# Nanobody variants against 4-carboxymuconolactone decarboxylase

A phenylalanine in a loop marks this site on 4-carboxymuconolactone decarboxylase from Actinomycetota, with nearby helices supplying both nonpolar and charged side chains. The binder is a 124-residue nanobody. All structures and outcomes come from computational prediction, and none has been checked by experiment.

Target sequence: MGKFDDLPETRRRGLEKMEQVYGFDMTDGSGDFFRYTADHLFAEIWERPGLTDRDRRLLLIGMLAGQGAADVLGIQVPAAHAAGELDDEALREIVVFLSHYAGWPQGARLNSIVEETIAKARRHRGDAG

Starting nanobody: EVQLVESGGGVVQPGRSLRLSCAASGFSIFNYFMHWVRQAPGKGLEWIGYIMIFDLTKYNPSLKSLVTISRDDSTNTLYLQMNSLRAEDTAIYYCAKTDLQNKHPREPKYFDYWGKGTLVTVSS

Predicted starting complex, target first:
Amino acid sequence: MGKFDDLPETRRRGLEKMEQVYGFDMTDGSGDFFRYTADHLFAEIWERPGLTDRDRRLLLIGMLAGQGAADVLGIQVPAAHAAGELDDEALREIVVFLSHYAGWPQGARLNSIVEETIAKARRHRGDAG
Amino acid sequence: EVQLVESGGGVVQPGRSLRLSCAASGFSIFNYFMHWVRQAPGKGLEWIGYIMIFDLTKYNPSLKSLVTISRDDSTNTLYLQMNSLRAEDTAIYYCAKTDLQNKHPREPKYFDYWGKGTLVTVSS
Repeated sequence: MGKFDDLPETRRRGLEKMEQVYGFDMTDGSGDFFRYTADHLFAEIWERPGLTDRDRRLLLIGMLAGQGAADVLGIQVPAAHAAGELDDEALREIVVFLSHYAGWPQGARLNSIVEETIAKARRHRGDAG
Repeated sequence: EVQLVESGGGVVQPGRSLRLSCAASGFSIFNYFMHWVRQAPGKGLEWIGYIMIFDLTKYNPSLKSLVTISRDDSTNTLYLQMNSLRAEDTAIYYCAKTDLQNKHPREPKYFDYWGKGTLVTVSS
């Protein structure tokens, strides 16, 4: 049984998708902003055919790097890595590529996030050993 | 570098309300589960609740009607509002942080960093 089984079906699907995409445990929320996020963005838009979760992730990382949104990159990059969408090599290639389009100051910030993600993941594998 | 500093504790009369603050530095509270935990004299740690992204909260069911956790991302400050205080609410109150990727977000042994605590004494 899922932890959201007592919620309406659309909300349950949205929260489950949010957990997959963000890579952390979700709880239900209230308010219009949360409703559109869970019930529409994640329950419907993220489920549209034509793009994979990985495709959408890459679009988000590019946009966020260009905007200089380091806080949100600090969520999306580790989530993509933990989900198996982007391995160590892919993340490092993204840094190289986006540094040439978004500029080197933004590339340096992205690089810091990527290398911390890789280092943290390596420590957890070692600790589980 | 990472710091969590609780404040707002003190002596308060039964039935009154109190708001605690936790000022964070060295990291952004946006990116973490942020917790309140308390320890009454002679007792173990009691998890109060957390706040996370989207201002989503989860509370210890036994305290749910008595407390509210909030945060202000612009000041990087976490708050605990406590109402209708009773003597059993006397405790040291701590704030703490945990990575959003942590699979045990309600288990204090997995919390990454703790403040030093602020004492609340509910007494007439």

Numbering is sequential along each chain and follows no antibody scheme. Initially, the binder's CDR1 lies against target D71, V72 and I75, CDR2 covers F24 and a patch around F34, and CDR3 reaches F24, I75 and K120. Each design is compared with the baseline, the best design up to that point.

## 1. F33R

Binder F33, in CDR1, only grazes target D25. Replacing it with arginine is expected to help, and the mutation enters the baseline. R33 forms a hydrogen bond to the D25 backbone, while binder M52 gains contact with target M26. The long polar side chain probably suits a loop whose backbone offers a partner that phenylalanine cannot use.

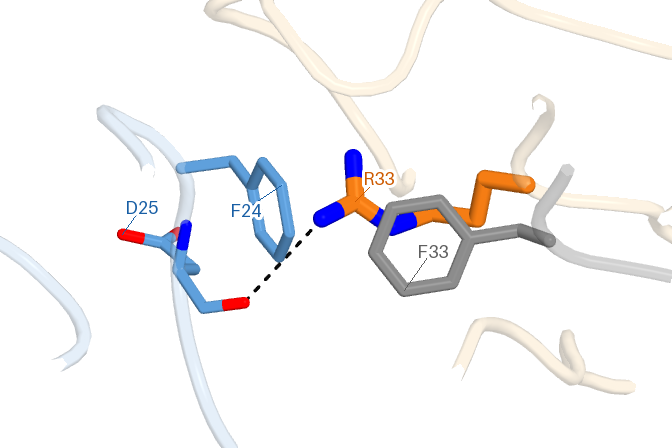
F33R is shown with the old side chain in gray, the new one in orange, and target F24 and D25 in blue. Only one of the repeated predictions is pictured each time, with dashes for its possible hydrogen bonds; some don't hold up in repeat predictions, and the text doesn't count them.

## 2. F54L

Binder F54, in CDR2, nestles among target M18, Y22, F33, F34 and T37. Leucine here is expected to hurt, so phenylalanine stays. L54 reaches only F34. Binder I53 picks up target Y22, but binder Q101 loses its hydrogen bond to that residue's backbone. Leucine appears too small to fill this largely aromatic pocket.

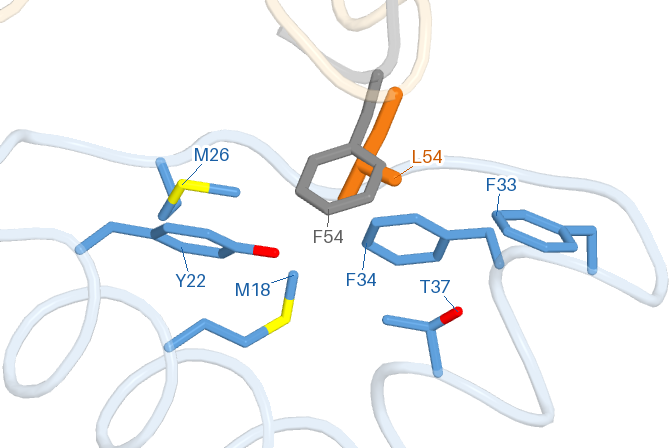
F54L is shown among target M18, Y22, M26, F33, F34 and T37.

## 3. F30R

This design puts arginine in place of CDR1 residue F30, which rests on target D71, V72 and I75. The mutation is expected to hurt and is dropped. R30 finds no stable partner, and binder M52 loses target M26. Despite the acidic D71, this helical surface seems to favor a nonpolar ring over a flexible positive charge.

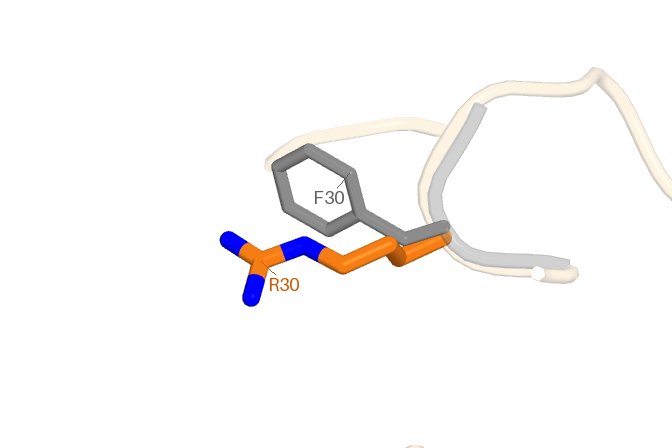
F30R is shown with the old binder laid onto the new pose and no target residue near enough to draw.

## 4. M52I

In CDR2, M52 lies against target F24 and M26. A change to isoleucine is expected to help, giving a new baseline. I52 touches the same residues, while binder Y50 gains target T27 and binder I53 gains target Y22. The hydrogen bond from binder Q101 to Y22 is lost. The stiffer, branched side chain may settle CDR2 against the target loop.

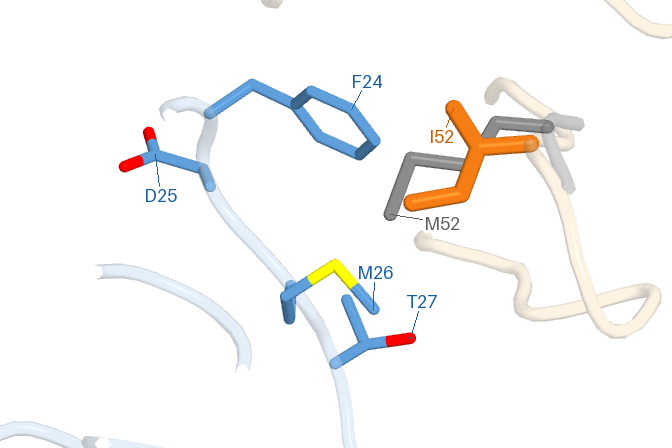
M52I is shown beside target F24, D25, M26 and T27.

## 5. S28W and F54P

Tryptophan replaces CDR1 residue S28, at the fringe of target D71, and proline replaces binder F54 in the pocket around target Y22 and F34. Together they are expected to hurt severely, and neither is kept. The model cannot place this binder reliably, so its contacts are unknown. Losing the F54 ring is a plausible cause, given design 2, but the two effects cannot be separated.

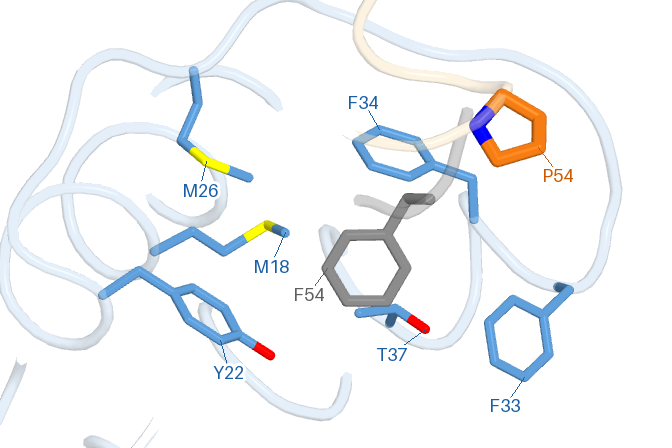
F54P is shown with the variant laid onto the earlier design's pose, among target M18, Y22, M26, F33, F34 and T37.

## 6. N31S

CDR1 residue N31 touches target D71 and hydrogen bonds to its backbone. Serine is expected to make little difference, and the baseline stands. S31 preserves the hydrogen bond, which may be why the exchange is tolerated. Binder Y50 and T57 lose their contacts with target T27, and binder I52 loses target M26, at no apparent cost.

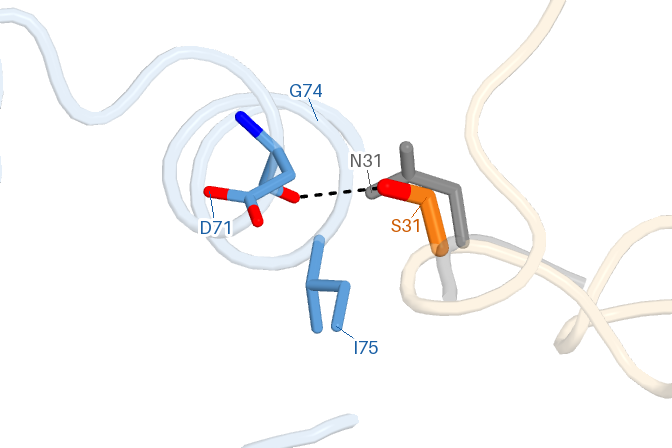
N31S is shown near target D71, G74 and I75.

## 7. N31T and P105Y

Binder N31, bonded to the target D71 backbone, becomes threonine, while CDR3 residue P105, which skims target D25, becomes tyrosine. The pair is expected to help, and both are carried forward. T31 trades the hydrogen bond for close contact with target D71, G74 and I75. Y105 lies against D25 and hydrogen bonds to it. Elsewhere, binder I53 gains target M26, and binder Q101 regains the target Y22 backbone and reaches P78. This design alone cannot assign credit to either mutation.

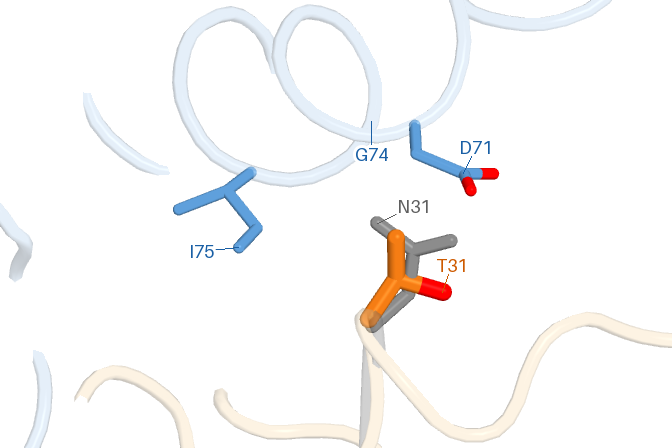
N31T is shown beside target D71, G74 and I75.

## 8. I52T and F54Y

Both mutations introduce a hydroxyl into CDR2, where I52 touches target F24 and M26 and F54 fills the pocket lined by target M18, Y22 and F34. The combination is expected to hurt greatly and is discarded. No dependable arrangement of the complex emerges. Burying polar groups on a nonpolar surface may be the cause, although neither mutation is tested alone.

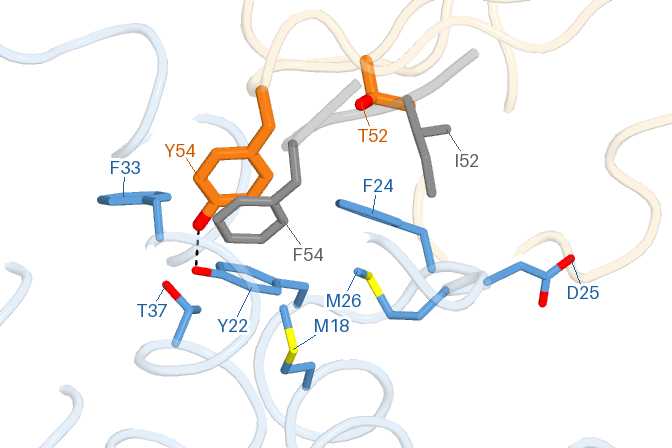
F54Y and I52T are shown with target M18, Y22, F24, D25, M26, F33 and T37.

## 9. T31S

Serine removes a methyl group from binder T31, which sits against target D71, G74 and I75. The expected effect is about neutral, so T31 remains. S31 hydrogen bonds to the D71 backbone and binder L100 gains I75, while binder S28, Q101 and R106 lose their links to target D71, P78 and D25, respectively. Because serine roughly matches both asparagine and threonine, the gain in design 7 probably comes from P105Y.

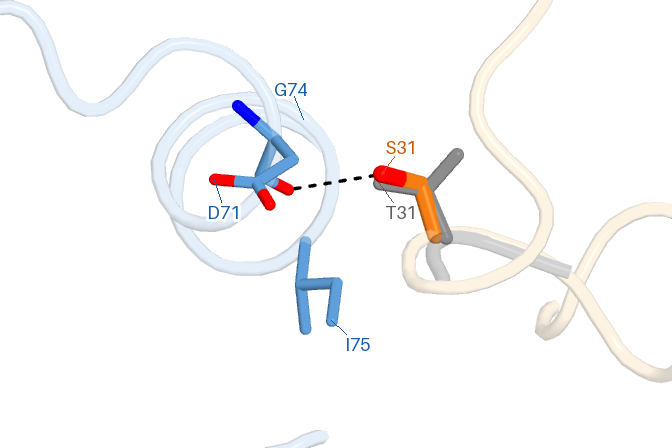
T31S is shown near target D71, G74 and I75.

## 10. I52M

Binder I52, in contact with target F24 and M26, returns to methionine. The reversal is expected to hurt, and isoleucine is retained. M52 holds only F24, and binder I53 also loses M26. In CDR1, T31 loses target G74 and Y32 loses its hydrogen bond to target K120. As in design 4, isoleucine seems to support the fit beyond its own contacts.

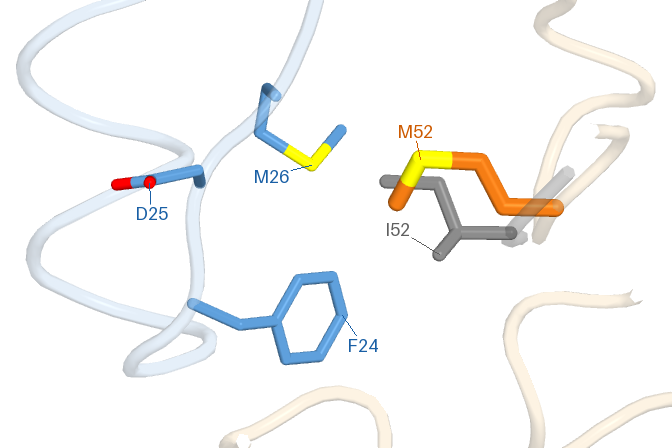
I52M is shown beside target F24, D25 and M26.

## 11. Q101W

CDR3 residue Q101 hydrogen bonds to the target Y22 backbone and touches P78. Tryptophan at this position is expected to help and joins the baseline. W101 keeps the hydrogen bond while spreading across target G23, F24, I75, P78, A79 and A82. Binder F54 slips from target F33, and binder D99 sits less closely against target K120. The indole likely suits this spot because it combines a hydrogen bond donor with a broad face that bridges loop and helix.

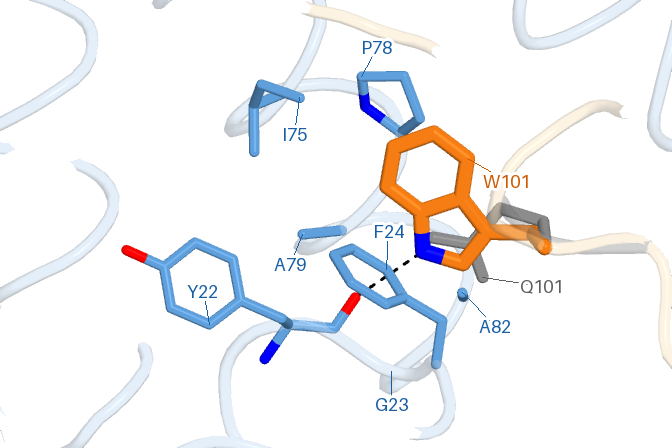
Q101W is shown among target Y22, G23, F24, I75, P78, A79 and A82.

## 12. D99W

In CDR3, D99 forms a salt bridge with target K120. Swapping it for tryptophan is expected neither to help nor to hurt, and D99 stays. W99 leans on target K120, A121 and H124, while binder K97 now lies near the like charge of K120. The added nonpolar contact may just offset the poorer electrostatics.

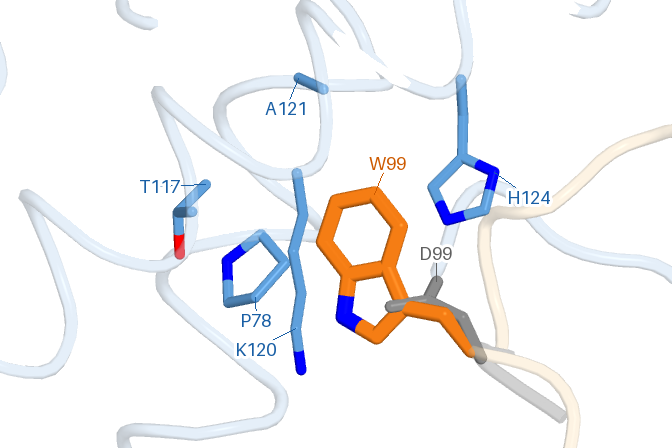
D99W is shown with target P78, T117, K120, A121 and H124.

## 13. I52V

Binder I52, which touches target M26 in the current baseline, is shortened to valine. This is expected to hurt, so the baseline is unchanged. V52 contacts target F24 instead, binder I53 and F54 both lose M26, and binder R33 loses its bond to target D25. Binder D99 gains target H124. Branching alone appears insufficient, and isoleucine's extra carbon may help hold M26 against CDR2.

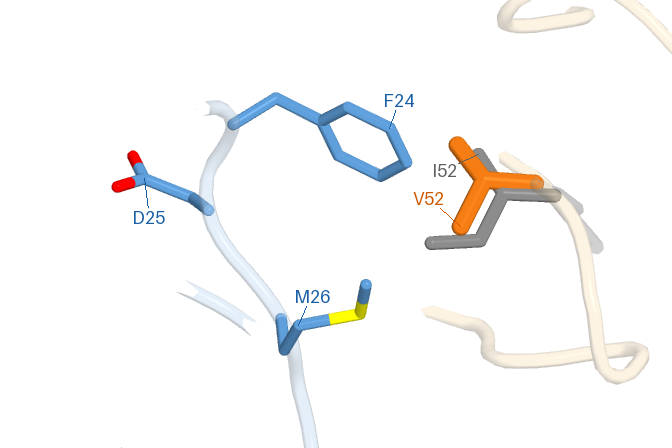
I52V is shown beside target F24, D25 and M26.

## 14. Y32H

CDR1 residue Y32 hydrogen bonds to target K120. With histidine, no appreciable change is expected, and tyrosine is kept. H32 makes only glancing contact with K120, while binder F54 recovers target F33. The lost hydrogen bond probably contributes little, as is common when water can satisfy a lysine equally well.

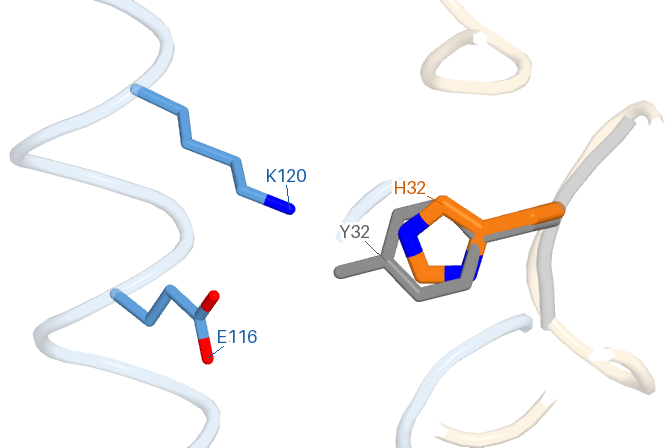
Y32H is shown near target E116 and K120.

## 15. K58N

Asparagine replaces K58, a CDR2 residue resting against target T27. The design is expected to fare about as well as the baseline and is not adopted. N58 makes the same contact, which suggests that neither lysine's charge nor its length matters much here.

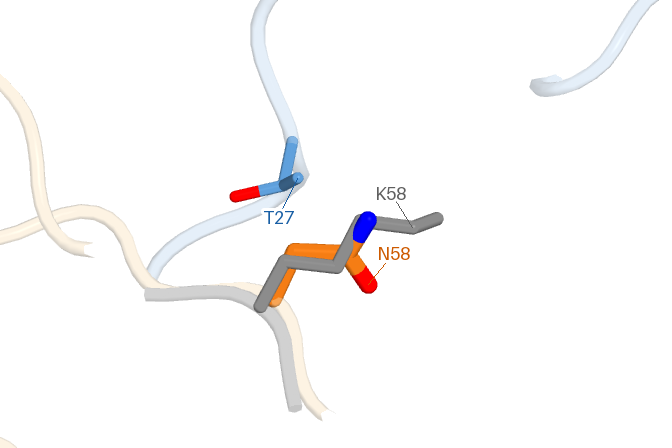
K58N is shown next to target T27.

## 16. R33N

Binder R33, hydrogen bonded to the target D25 backbone, becomes asparagine. The mutation is expected to hurt substantially and is rejected. N33 has no lasting contact with the target. Binder Y32, L56 and T57 also lose target K120, M26 and T27, respectively, although binder F54 gains target F33. Asparagine can donate a hydrogen bond but is probably too short to deliver it.

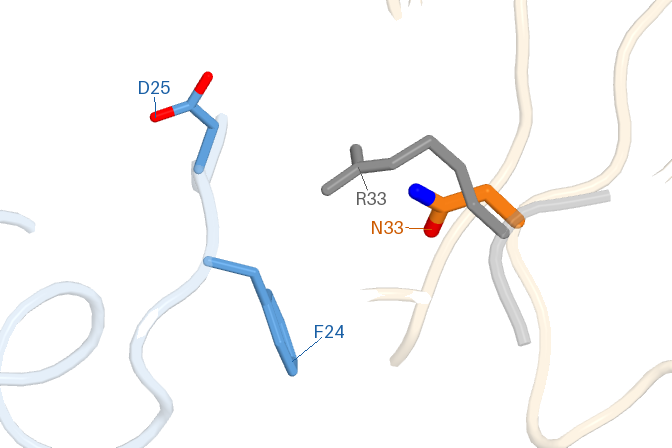
R33N is shown with target F24 and D25.

## 17. R33L

The same binder arginine, with its bond to the target D25 backbone, is changed to leucine. This too is expected to hurt, though less than asparagine, and R33 remains. L33 does not engage the target consistently, and binder I53 and L56 lose target M26, while binder F54 again gains target F33. The position seems to need both reach and a donor. The contacts do not clearly explain why leucine costs less.

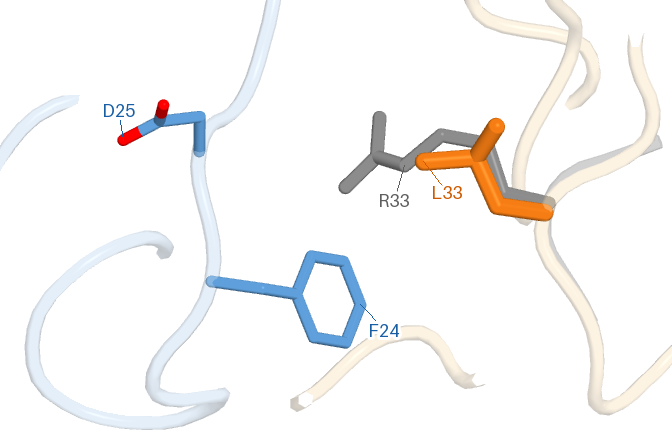
R33L is shown with target F24 and D25.

## The best design and what the target favors

The best design overall carries N31T, F33R, M52I, Q101W and P105Y. Together these mutations are expected to help greatly relative to the start, and the interface is predicted with confidence.

Final nanobody: EVQLVESGGGVVQPGRSLRLSCAASGFSIFTYRMHWVRQAPGKGLEWIGYIIIFDLTKYNPSLKSLVTISRDDSTNTLYLQMNSLRAEDTAIYYCAKTDLWNKHYREPKYFDYWGKGTLVTVSS

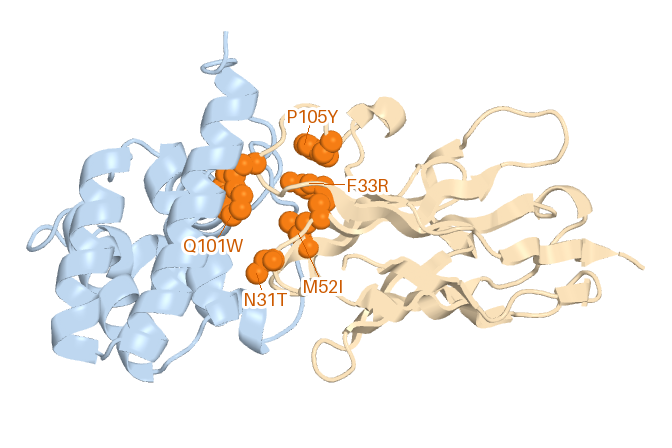
The whole final complex is shown with the target in pale blue, the binder in pale orange and the side chains that differ from the start as orange spheres.

The predictions favor a binder that covers the site's nonpolar surfaces with closely fitting side chains. On the binder, that means phenylalanine at 54 for the pocket around target Y22 and F34, isoleucine at 52 beside target M26, phenylalanine at 30 against target V72 and I75, and tryptophan at 101 between the loop and the helix bearing target P78. Around target D25, they favor hydrogen bond donors with long reach: arginine at binder position 33 for the backbone and, probably, tyrosine at 105.

Binder positions 31, 32, 58 and 99 tolerate the alternatives tried, even where a hydrogen bond or salt bridge disappears. The predictions disfavor leucine at 54, arginine at 30, methionine or valine at 52, and short or nonpolar side chains at 33. They also weigh heavily against adding hydroxyls at 52 and 54 together, and against pairing tryptophan at 28 with proline at 54.